The target is an antibiotic biosynthesis monooxygenase from Geodermatophilaceae.

Target sequence: MFVVTRFRPPDRAALLADGAVLLDALRARPGFLGGEFGTAADDDGLCALLTTWEGVGAYRRALSAAEVKIAGAPVWVHAVDEPGVYLDS

Starting antibody Fv, with heavy (H:) and light (L:) chains each numbered sequentially: VH: EVQLVQSGAEVKKPGASVKVSCKASGYSLTPSFVHWVRQAPGQGLEWIGGILIILDLPFYRRKFQGRVTMTADTSTSTVYMELSSLRSEDTAVYYCARTERRGKTLETYWGQGTLVTVSS VL: DVQVTQSPSSLSASVGDRVTITCRSSQSLLYSSRNNFFSWYLHKPGKAPQLLIYEISNRASGVPDRFSGSGSGTDFTLTISSLQPEDFATYYCQQLRNFIATFGQGTKVEIK

Folding the sequences together gives this model.
Amino acid sequence: MFVVTRFRPPDRAALLADGAVLLDALRARPGFLGGEFGTAADDDGLCALLTTWEGVGAYRRALSAAEVKIAGAPVWVHAVDEPGVYLDS
Amino acid sequence: EVQLVQSGAEVKKPGASVKVSCKASGYSLTPSFVHWVRQAPGQGLEWIGGILIILDLPFYRRKFQGRVTMTADTSTSTVYMELSSLRSEDTAVYYCARTERRGKTLETYWGQGTLVTVSS
Amino acid sequence: DVQVTQSPSSLSASVGDRVTITCRSSQSLLYSSRNNFFSWYLHKPGKAPQLLIYEISNRASGVPDRFSGSGSGTDFTLTISSLQPEDFATYYCQQLRNFIATFGQGTKVEIK
Repeated sequence: MFVVTRFRPPDRAALLADGAVLLDALRARPGFLGGEFGTAADDDGLCALLTTWEGVGAYRRALSAAEVKIAGAPVWVHAVDEPGVYLDS
Repeated sequence: EVQLVQSGAEVKKPGASVKVSCKASGYSLTPSFVHWVRQAPGQGLEWIGGILIILDLPFYRRKFQGRVTMTADTSTSTVYMELSSLRSEDTAVYYCARTERRGKTLETYWGQGTLVTVSS
Repeated sequence: DVQVTQSPSSLSASVGDRVTITCRSSQSLLYSSRNNFFSWYLHKPGKAPQLLIYEISNRASGVPDRFSGSGSGTDFTLTISSLQPEDFATYYCQQLRNFIATFGQGTKVEIK
């Protein structure tokens, strides 16, 4: 399964820096399989975080970790309100 | 359009607690930050706190620290604010609100308000 | 928590007048900070508050050009360049700092 979250931050450079810290915190969590943080090629106000996980439970447990909450708050506050969790077909 | 639908009016006695709900209409309220604001009769707007839903991470104004609890249920797209040890000065209309950047503009959504009356 | 002092607390003006409302914060807005914002809201009785200005000077969707915001540091201003009959309301500034928001006490604008 994978998770895609898109963001519209007021400051793209700050979000990219905070996103890198968040991605490092997520890499340390059990069940993390991979992830990328990037910017849209044709929309300079839009960023995305893609992560892959062994399962939804691993993802939810990662969100409960203190390190992820600290690193994630300044990132996820800028999230677009849309579905982000994708299950395997 | 996204709408925030709040629970109905409540009448409480001093010392009781009240739990107000705020549910996104038509969609999942999945990401981002939901604010709680109140207005007592004849008073201005007062920010109580907020919750970053994805992380179940609340932030409270110092005045309310210890009396307020904010939670989220992502499966039902609902956030809750519970205020304990109610006093008469807690009589107010309570609003939930969220703000989202859409393209180059900022969109703000407010619940309809919930009147909480604290009387003996 | 940040304290925000708004002035005046009320004013009366005629249609077409230029109106200025100010807010002063007890702590400087770290403008380049990713979690620090300054906004202006309009509130009419019986209605939910309406966002007018966000990030100091940006007009929200559907807000007329007569509304403008400015400021830096601890001092912020909302200007209505030509007051219209529909502009009677109470106006609030709001500072968000480190995920904690604070409203000013409000300015009631009455149209003569």

All the structures and binding outcomes here are computed predictions, and none has been measured.

## Variant 1: H:Leu55

Engineered into the starting design, our first baseline, H:L55W is predicted to loosen binding sharply. In CDR-H2, H:Leu55 nestles among target Leu63, Lys69, Gly72, Ala73 and Trp76, with a backbone hydrogen bond to Lys69. With tryptophan, the complex cannot be modelled reliably. Its double ring is probably too bulky for this helical patch.

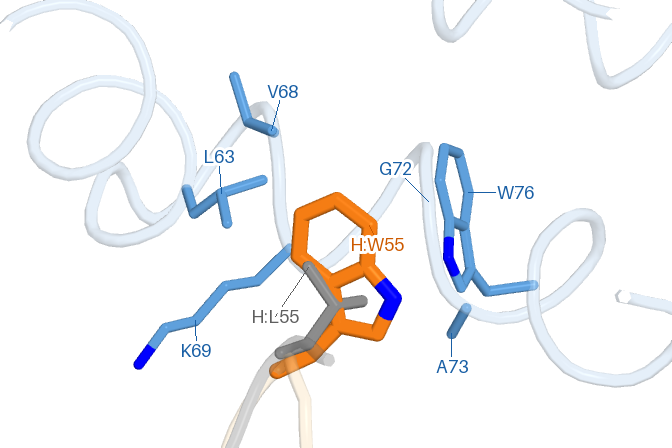
H:L55W, with the old side chain gray, the new one orange, and target residues including Leu63, Lys69 and Trp76 blue. Each close-up shows one of several predicted models, with close polar atoms joined by dashes; the text counts only contacts that most of the models share.

## Variant 2: H:Pro31 and H:Arg98

H:P31N+H:R98Y is expected to weaken the complex greatly. In CDR-H1, H:Pro31 rests against target Ala79 and Asp81, while H:Arg98 in CDR-H3 forms a salt bridge with that same aspartate. The variant has no dependable placement, and this pair alone cannot tell us which swap is responsible.

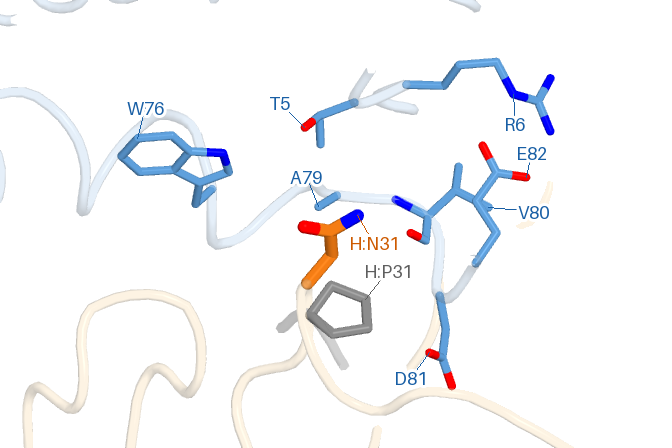
H:P31N overlaid on the baseline pose, near target Ala79, Val80 and Asp81.

## Variant 3: L:Glu55

With L:E55I, predicted binding goes far down. This CDR-L2 glutamate only grazes target Pro10, yet isoleucine leaves the binding arrangement uncertain. A branched, nonpolar side chain might disturb the loop's surroundings, but so faint a contact explains little.

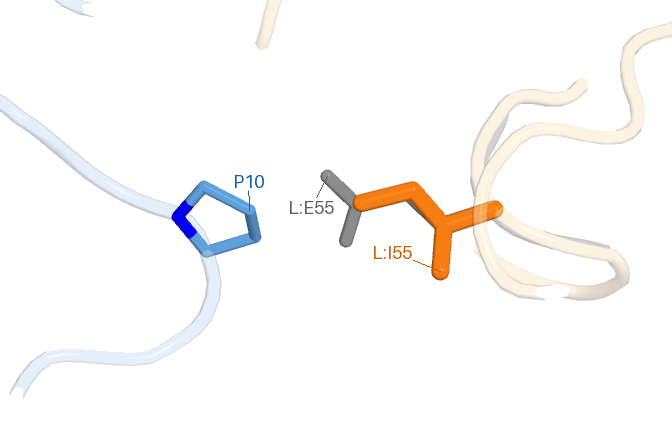
L:E55I overlaid on the baseline pose, beside target Pro10.

## Variant 4: L:Ser32

For predicted binding, L:S32H is highly detrimental. The serine, in CDR-L1, has no lasting contact with the target, and the histidine version yields no trustworthy complex. The contacts do not account for this loss.

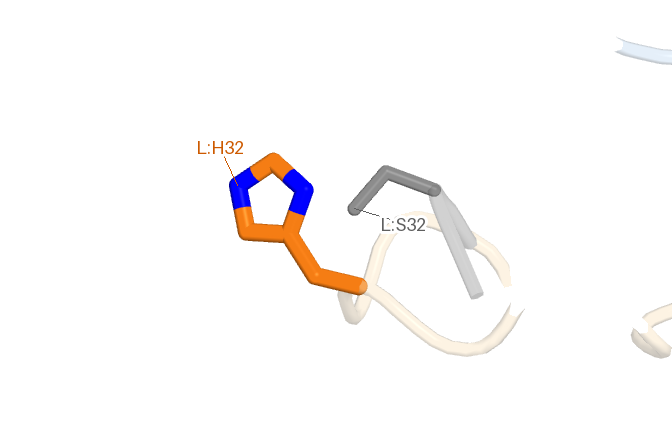
L:S32H, with no target residue near enough to draw.

## Variant 5: H:Asp56

Variant H:D56Y is modelled as a severely compromised binder. H:Asp56 in CDR-H2 just reaches target Lys69, and with tyrosine the antibody's position becomes unclear. Perhaps a small acid suits the lysine's neighbourhood, or helps shape the loop carrying H:Leu55.

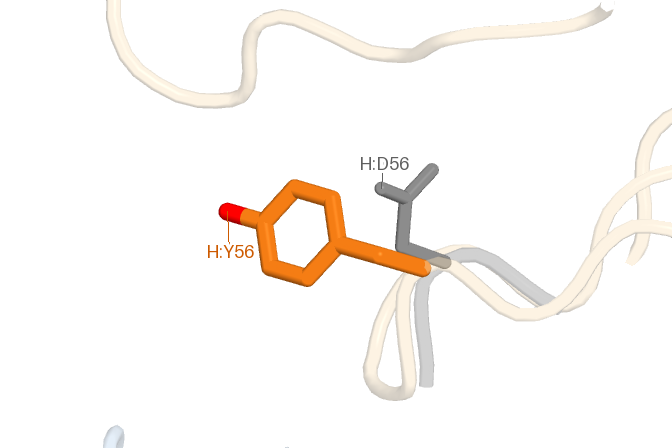
H:D56Y, with no target residue in drawing range.

## Variant 6: H:Ser28

The H:S28F variant looks, in prediction, like a much worse binder than the baseline. The CDR-H1 serine brushes target Asp81. Phenylalanine finds no stable partner, and the antibody shifts.

H:Leu52 trades target Ala73 and Trp76 for Val77, which H:Phe33 releases. H:Ile54 gains target Leu63, and H:Arg101 gains a backbone hydrogen bond with target Asp81. These new contacts apparently do not make up for the disturbance.

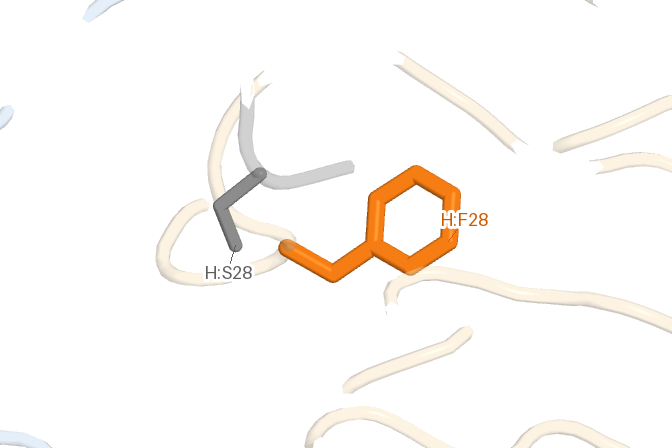
H:S28F, with the old binder overlaid on the new pose and no target residue close enough to show.

## Variant 7: H:Arg98

Introduced into the baseline by itself, H:R98Y is predicted to loosen binding drastically, and no reliable complex emerges. Tyrosine lacks the positive charge that pairs arginine with target Asp81, which suggests that this salt bridge matters. This swap alone could account for the loss in variant 2.

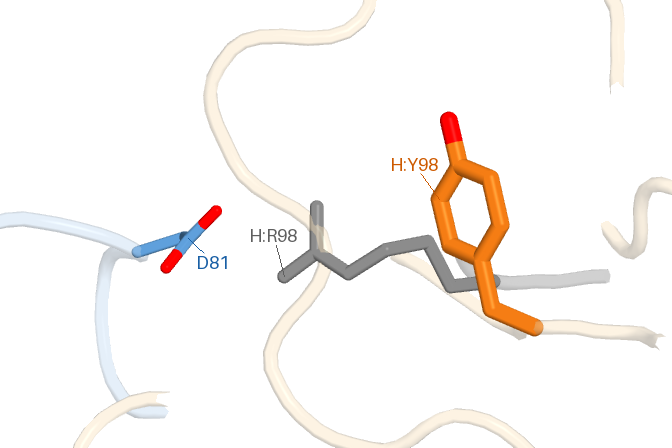
H:R98Y beside target Asp81.

## Variant 8: H:Arg102

We expect H:R102D to weaken the complex severely. The CDR-H3 arginine only skims target Arg8. You might think an acid would suit that neighbour, but the variant cannot be placed with any certainty. The contacts offer no clear reason.

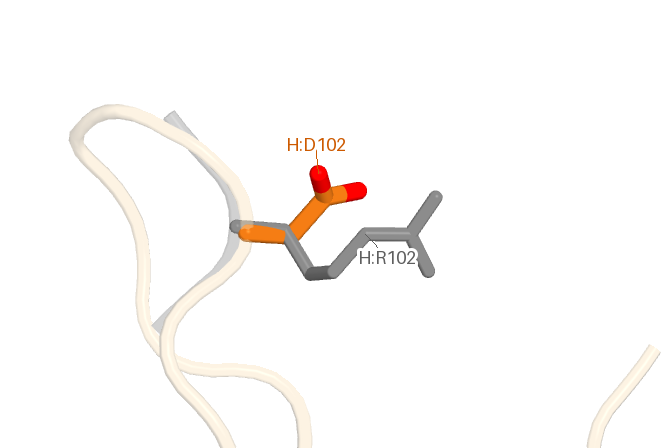
H:R102D overlaid on the baseline pose, with no target residue near enough to draw.

## Variant 9: H:Glu100, H:Lys104 and L:Arg34

With H:E100F+H:K104D+L:R34G, predicted binding goes up. In CDR-H3, H:Glu100 hardly meets target Val80 and Asp81, whereas phenylalanine lies against Asp81. H:Lys104 has no regular partner, whereas aspartate contacts target Arg8. Both swaps may ease repulsion between like charges. In CDR-L1, glycine gives up the salt bridge from L:Arg34 to target Asp18 and makes a backbone hydrogen bond to target His78.

Elsewhere, H:Leu52 moves from target Trp76 to Val77, and H:Arg101 gains a backbone hydrogen bond with target Asp81. H:Phe33 loses its packing against target Val77, and H:Arg98 keeps only its salt bridge. We cannot credit any single swap, and all three carry forward as the new baseline.

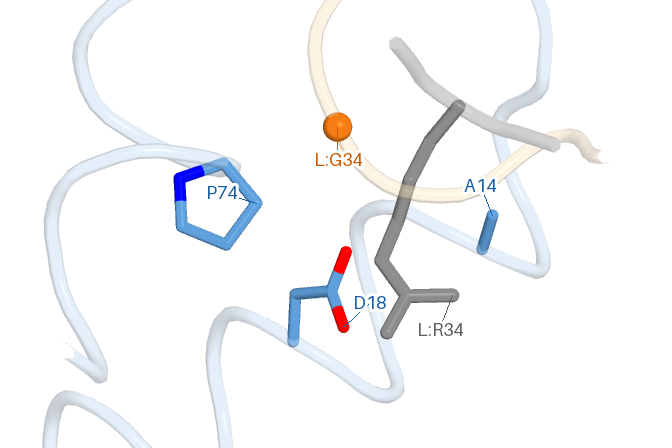
L:R34G with target Ala14, Asp18 and Pro74.

## Variant 10: H:Phe33 and H:Gly103

For predicted binding, H:F33N+H:G103I is roughly neutral. In CDR-H1, either residue at H:33 only grazes target Val77. In CDR-H3, isoleucine turns glycine's faint contacts into a backbone hydrogen bond to target Arg8 and packing against Val80.

H:Arg101 also gains target Ala79 and L:Phe99 gains target Pro74, but H:Asp104 loses target Arg8. Gains and losses may cancel, and neither swap is kept.

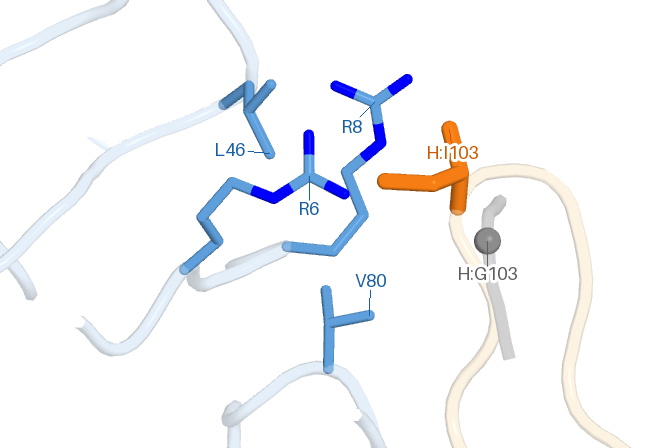
H:G103I among target Arg6, Arg8, Leu46 and Val80.

## Variant 11: H:Pro31

Variant H:P31N is modelled as an improved binder and becomes the baseline. Proline sits against target Val80 and Asp81. Asparagine contacts target Ala79 and Asp81 and hydrogen bonds to the backbone of Val80 and Glu82. Its amide can donate hydrogen bonds, as proline cannot, which plausibly suits this target loop. In variant 2, any such benefit may have been masked by H:R98Y.

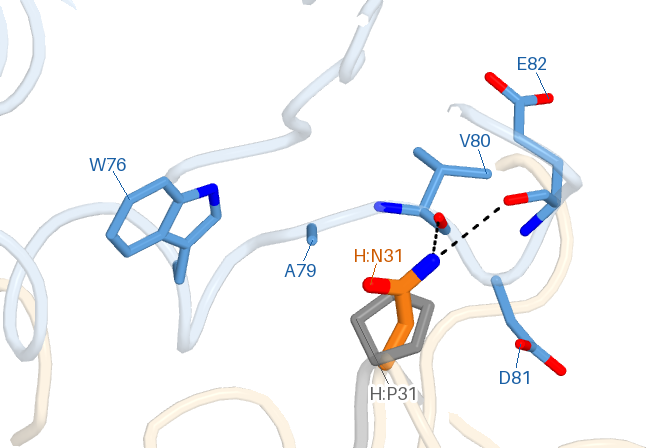
H:P31N beside target Ala79, Val80, Asp81 and Glu82.

## Variant 12: H:Arg98 and H:Phe100

The H:R98Y+H:F100Y variant looks computationally like a worse binder than the baseline. H:Tyr100 meets target Asp81 as phenylalanine does, but H:Tyr98 loses the salt bridge and finds no replacement. H:Asn31 also loses its bond to target Glu82, and H:Asp104 its contact with target Arg8. Given variant 7, the missing arginine is the likelier cause.

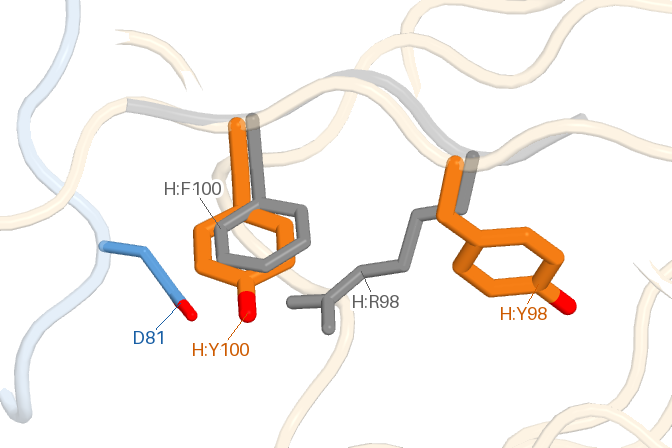
H:R98Y+H:F100Y around target Asp81.

## Variant 13: H:Leu57

Built into the baseline, H:L57E is predicted to loosen binding. This CDR-H2 leucine leans on target Lys69, and glutamate forms a salt bridge there instead. Why would that lose? Lysine has a long hydrocarbon stem, and covering it may be worth more than a charge pair that competes with water.

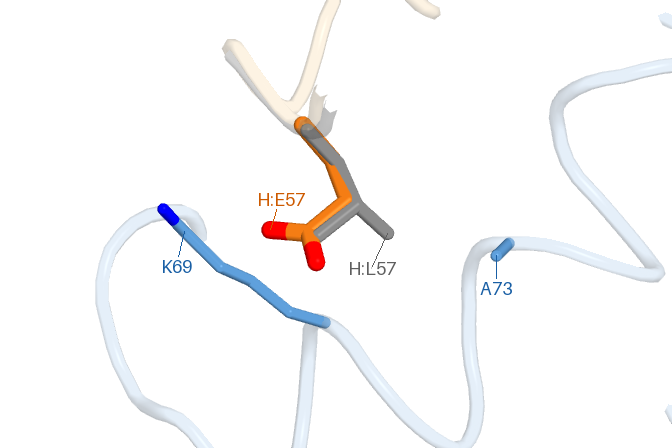
H:L57E near target Lys69 and Ala73.

## Variant 14: H:Leu55

H:L55M is expected to weaken the complex greatly. Methionine keeps the backbone hydrogen bond to target Lys69 and still touches Lys69, Gly72, Ala73 and Trp76, so the contacts do not explain the drop. Together with the tryptophan result, it suggests that this patch prefers leucine's compact, branched shape.

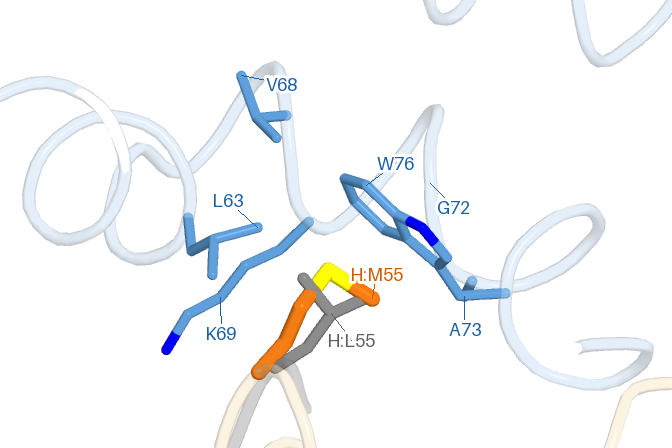
H:L55M among target Lys69, Gly72, Ala73 and Trp76.

## Variant 15: H:Ser28

With H:S28Y, predicted binding stays about level, and the serine is retained. Both residues merely brush target Asp81, though H:Asn31 loses its bond to target Glu82. Phenylalanine here was very costly in the starting design, so bulk alone cannot be the explanation. The hydroxyl or the changed baseline may make the difference.

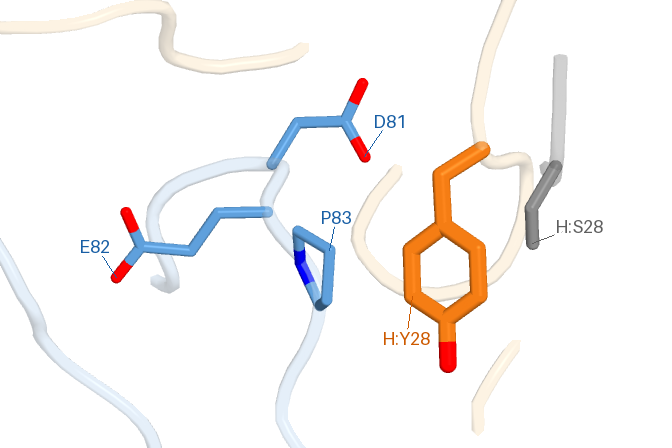
H:S28Y near target Asp81, Glu82 and Pro83.

## Variant 16: H:Asp104

For predicted binding, H:D104N is essentially neutral, and it is not carried forward. Asparagine stays against target Arg8 and adds a hydrogen bond to it. A negative charge therefore seems unnecessary here, since an amide of similar size serves about as well.

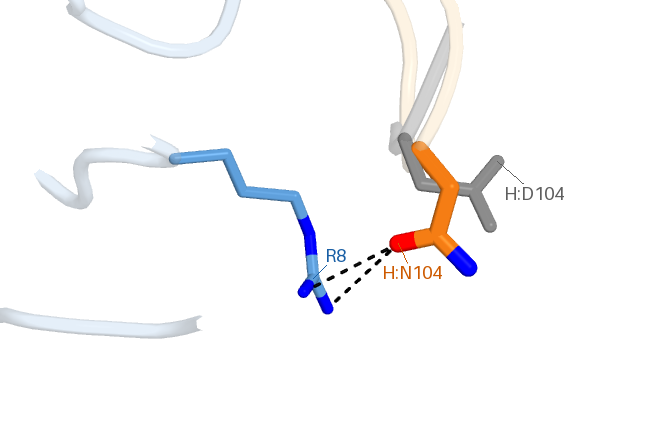
H:D104N beside target Arg8.

## Variant 17: H:Asn31 and H:Leu52

Variant H:N31F+H:L52M is modelled as an improved binder, and both swaps enter the baseline. Phenylalanine gives up asparagine's hydrogen bonds but keeps target Ala79 and Asp81 and reaches Thr5, on a target strand. In CDR-H2, methionine touches target Ala73 and Val77, just as leucine does. The ring's broader surface or methionine's flexibility could improve the fit, and we cannot separate their effects.

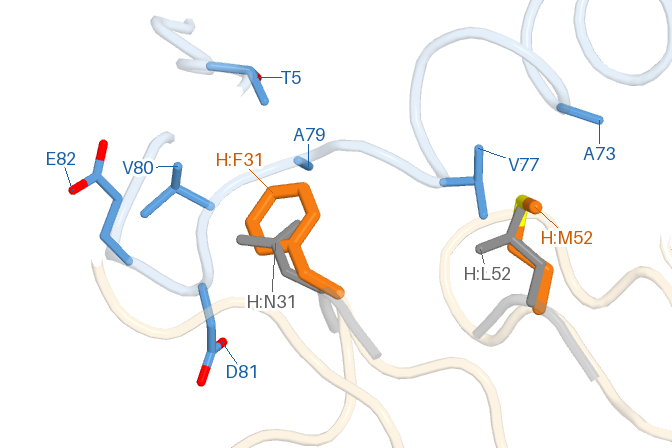
H:N31F+H:L52M with target residues including Thr5, Ala73, Val77, Ala79 and Asp81.

## Variant 18: H:Asp104, H:Glu107 and L:Ser33

The H:D104N+H:E107Y+L:S33N variant looks, in prediction, like neither a better nor a worse binder than the baseline. H:Asn104 again hydrogen bonds to target Arg8, while neither residue at H:107 in CDR-H3 engages the target. In CDR-L1, L:Ser33 skims target Asp18 and Pro74, and asparagine skims Ala14 and Asp18. H:Arg102 gains a salt bridge with target Asp81, with no evident net benefit. The baseline stands.

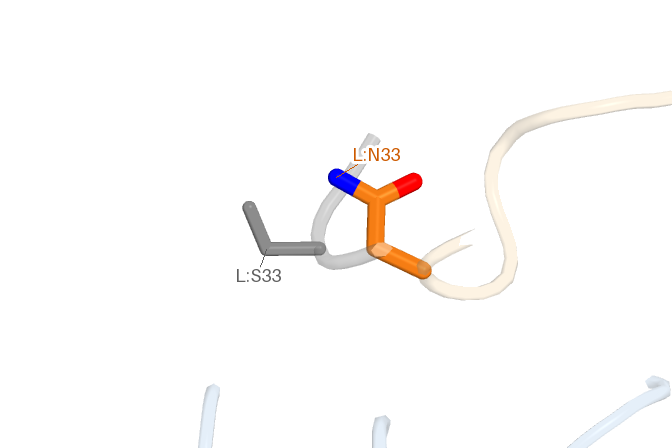
L:S33N, with the old binder overlaid on the new pose and no target residue in drawing range.

## What the predictions favor

The best design of the series is variant 17, which is predicted to bind far better than the start and has a confidently modelled interface. Relative to the start, it carries H:P31F+H:L52M+H:E100F+H:K104D+L:R34G.

Its sequence: VH: EVQLVQSGAEVKKPGASVKVSCKASGYSLTFSFVHWVRQAPGQGLEWIGGIMIILDLPFYRRKFQGRVTMTADTSTSTVYMELSSLRSEDTAVYYCARTFRRGDTLETYWGQGTLVTVSS VL: DVQVTQSPSSLSASVGDRVTITCRSSQSLLYSSGNNFFSWYLHKPGKAPQLLIYEISNRASGVPDRFSGSGSGTDFTLTISSLQPEDFATYYCQQLRNFIATFGQGTKVEIK

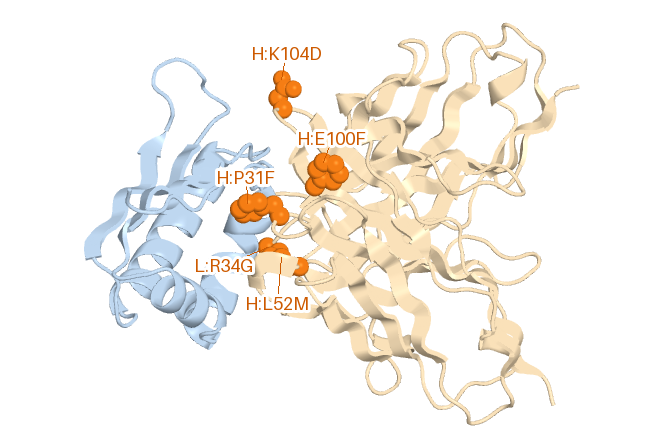
The whole final complex, with the target pale blue, the binder pale orange and side chains that differ from the start as orange spheres.

Along the target's helical stretch from Lys69 to Val77, the predictions favor well-fitted nonpolar side chains: leucine at H:55 and H:57, supported by H:Met52, H:Ile54 and L:Phe99. Around target Asp81, they favor the positive charge of H:Arg98, accompanied by rings at H:31 and H:100, although each ring arrives together with other swaps. At H:31, a hydrogen-bonding asparagine also outranks proline.

At target Arg8, H:Arg101 holds the backbone, and either aspartate or asparagine suits H:104. Nearby, L:Phe37 and L:Glu55 cover target Pro10.

The predictions argue against tryptophan or methionine at H:55, an acid at H:57 and tyrosine at H:98. They also call for care at the edges, where swaps at H:Ser28, H:Asp56, H:Arg102, L:Ser32 and L:Glu55 can be very costly despite little direct contact. Above all, they favor preserving the nonpolar fit on the helix and the salt bridge from H:Arg98 to target Asp81.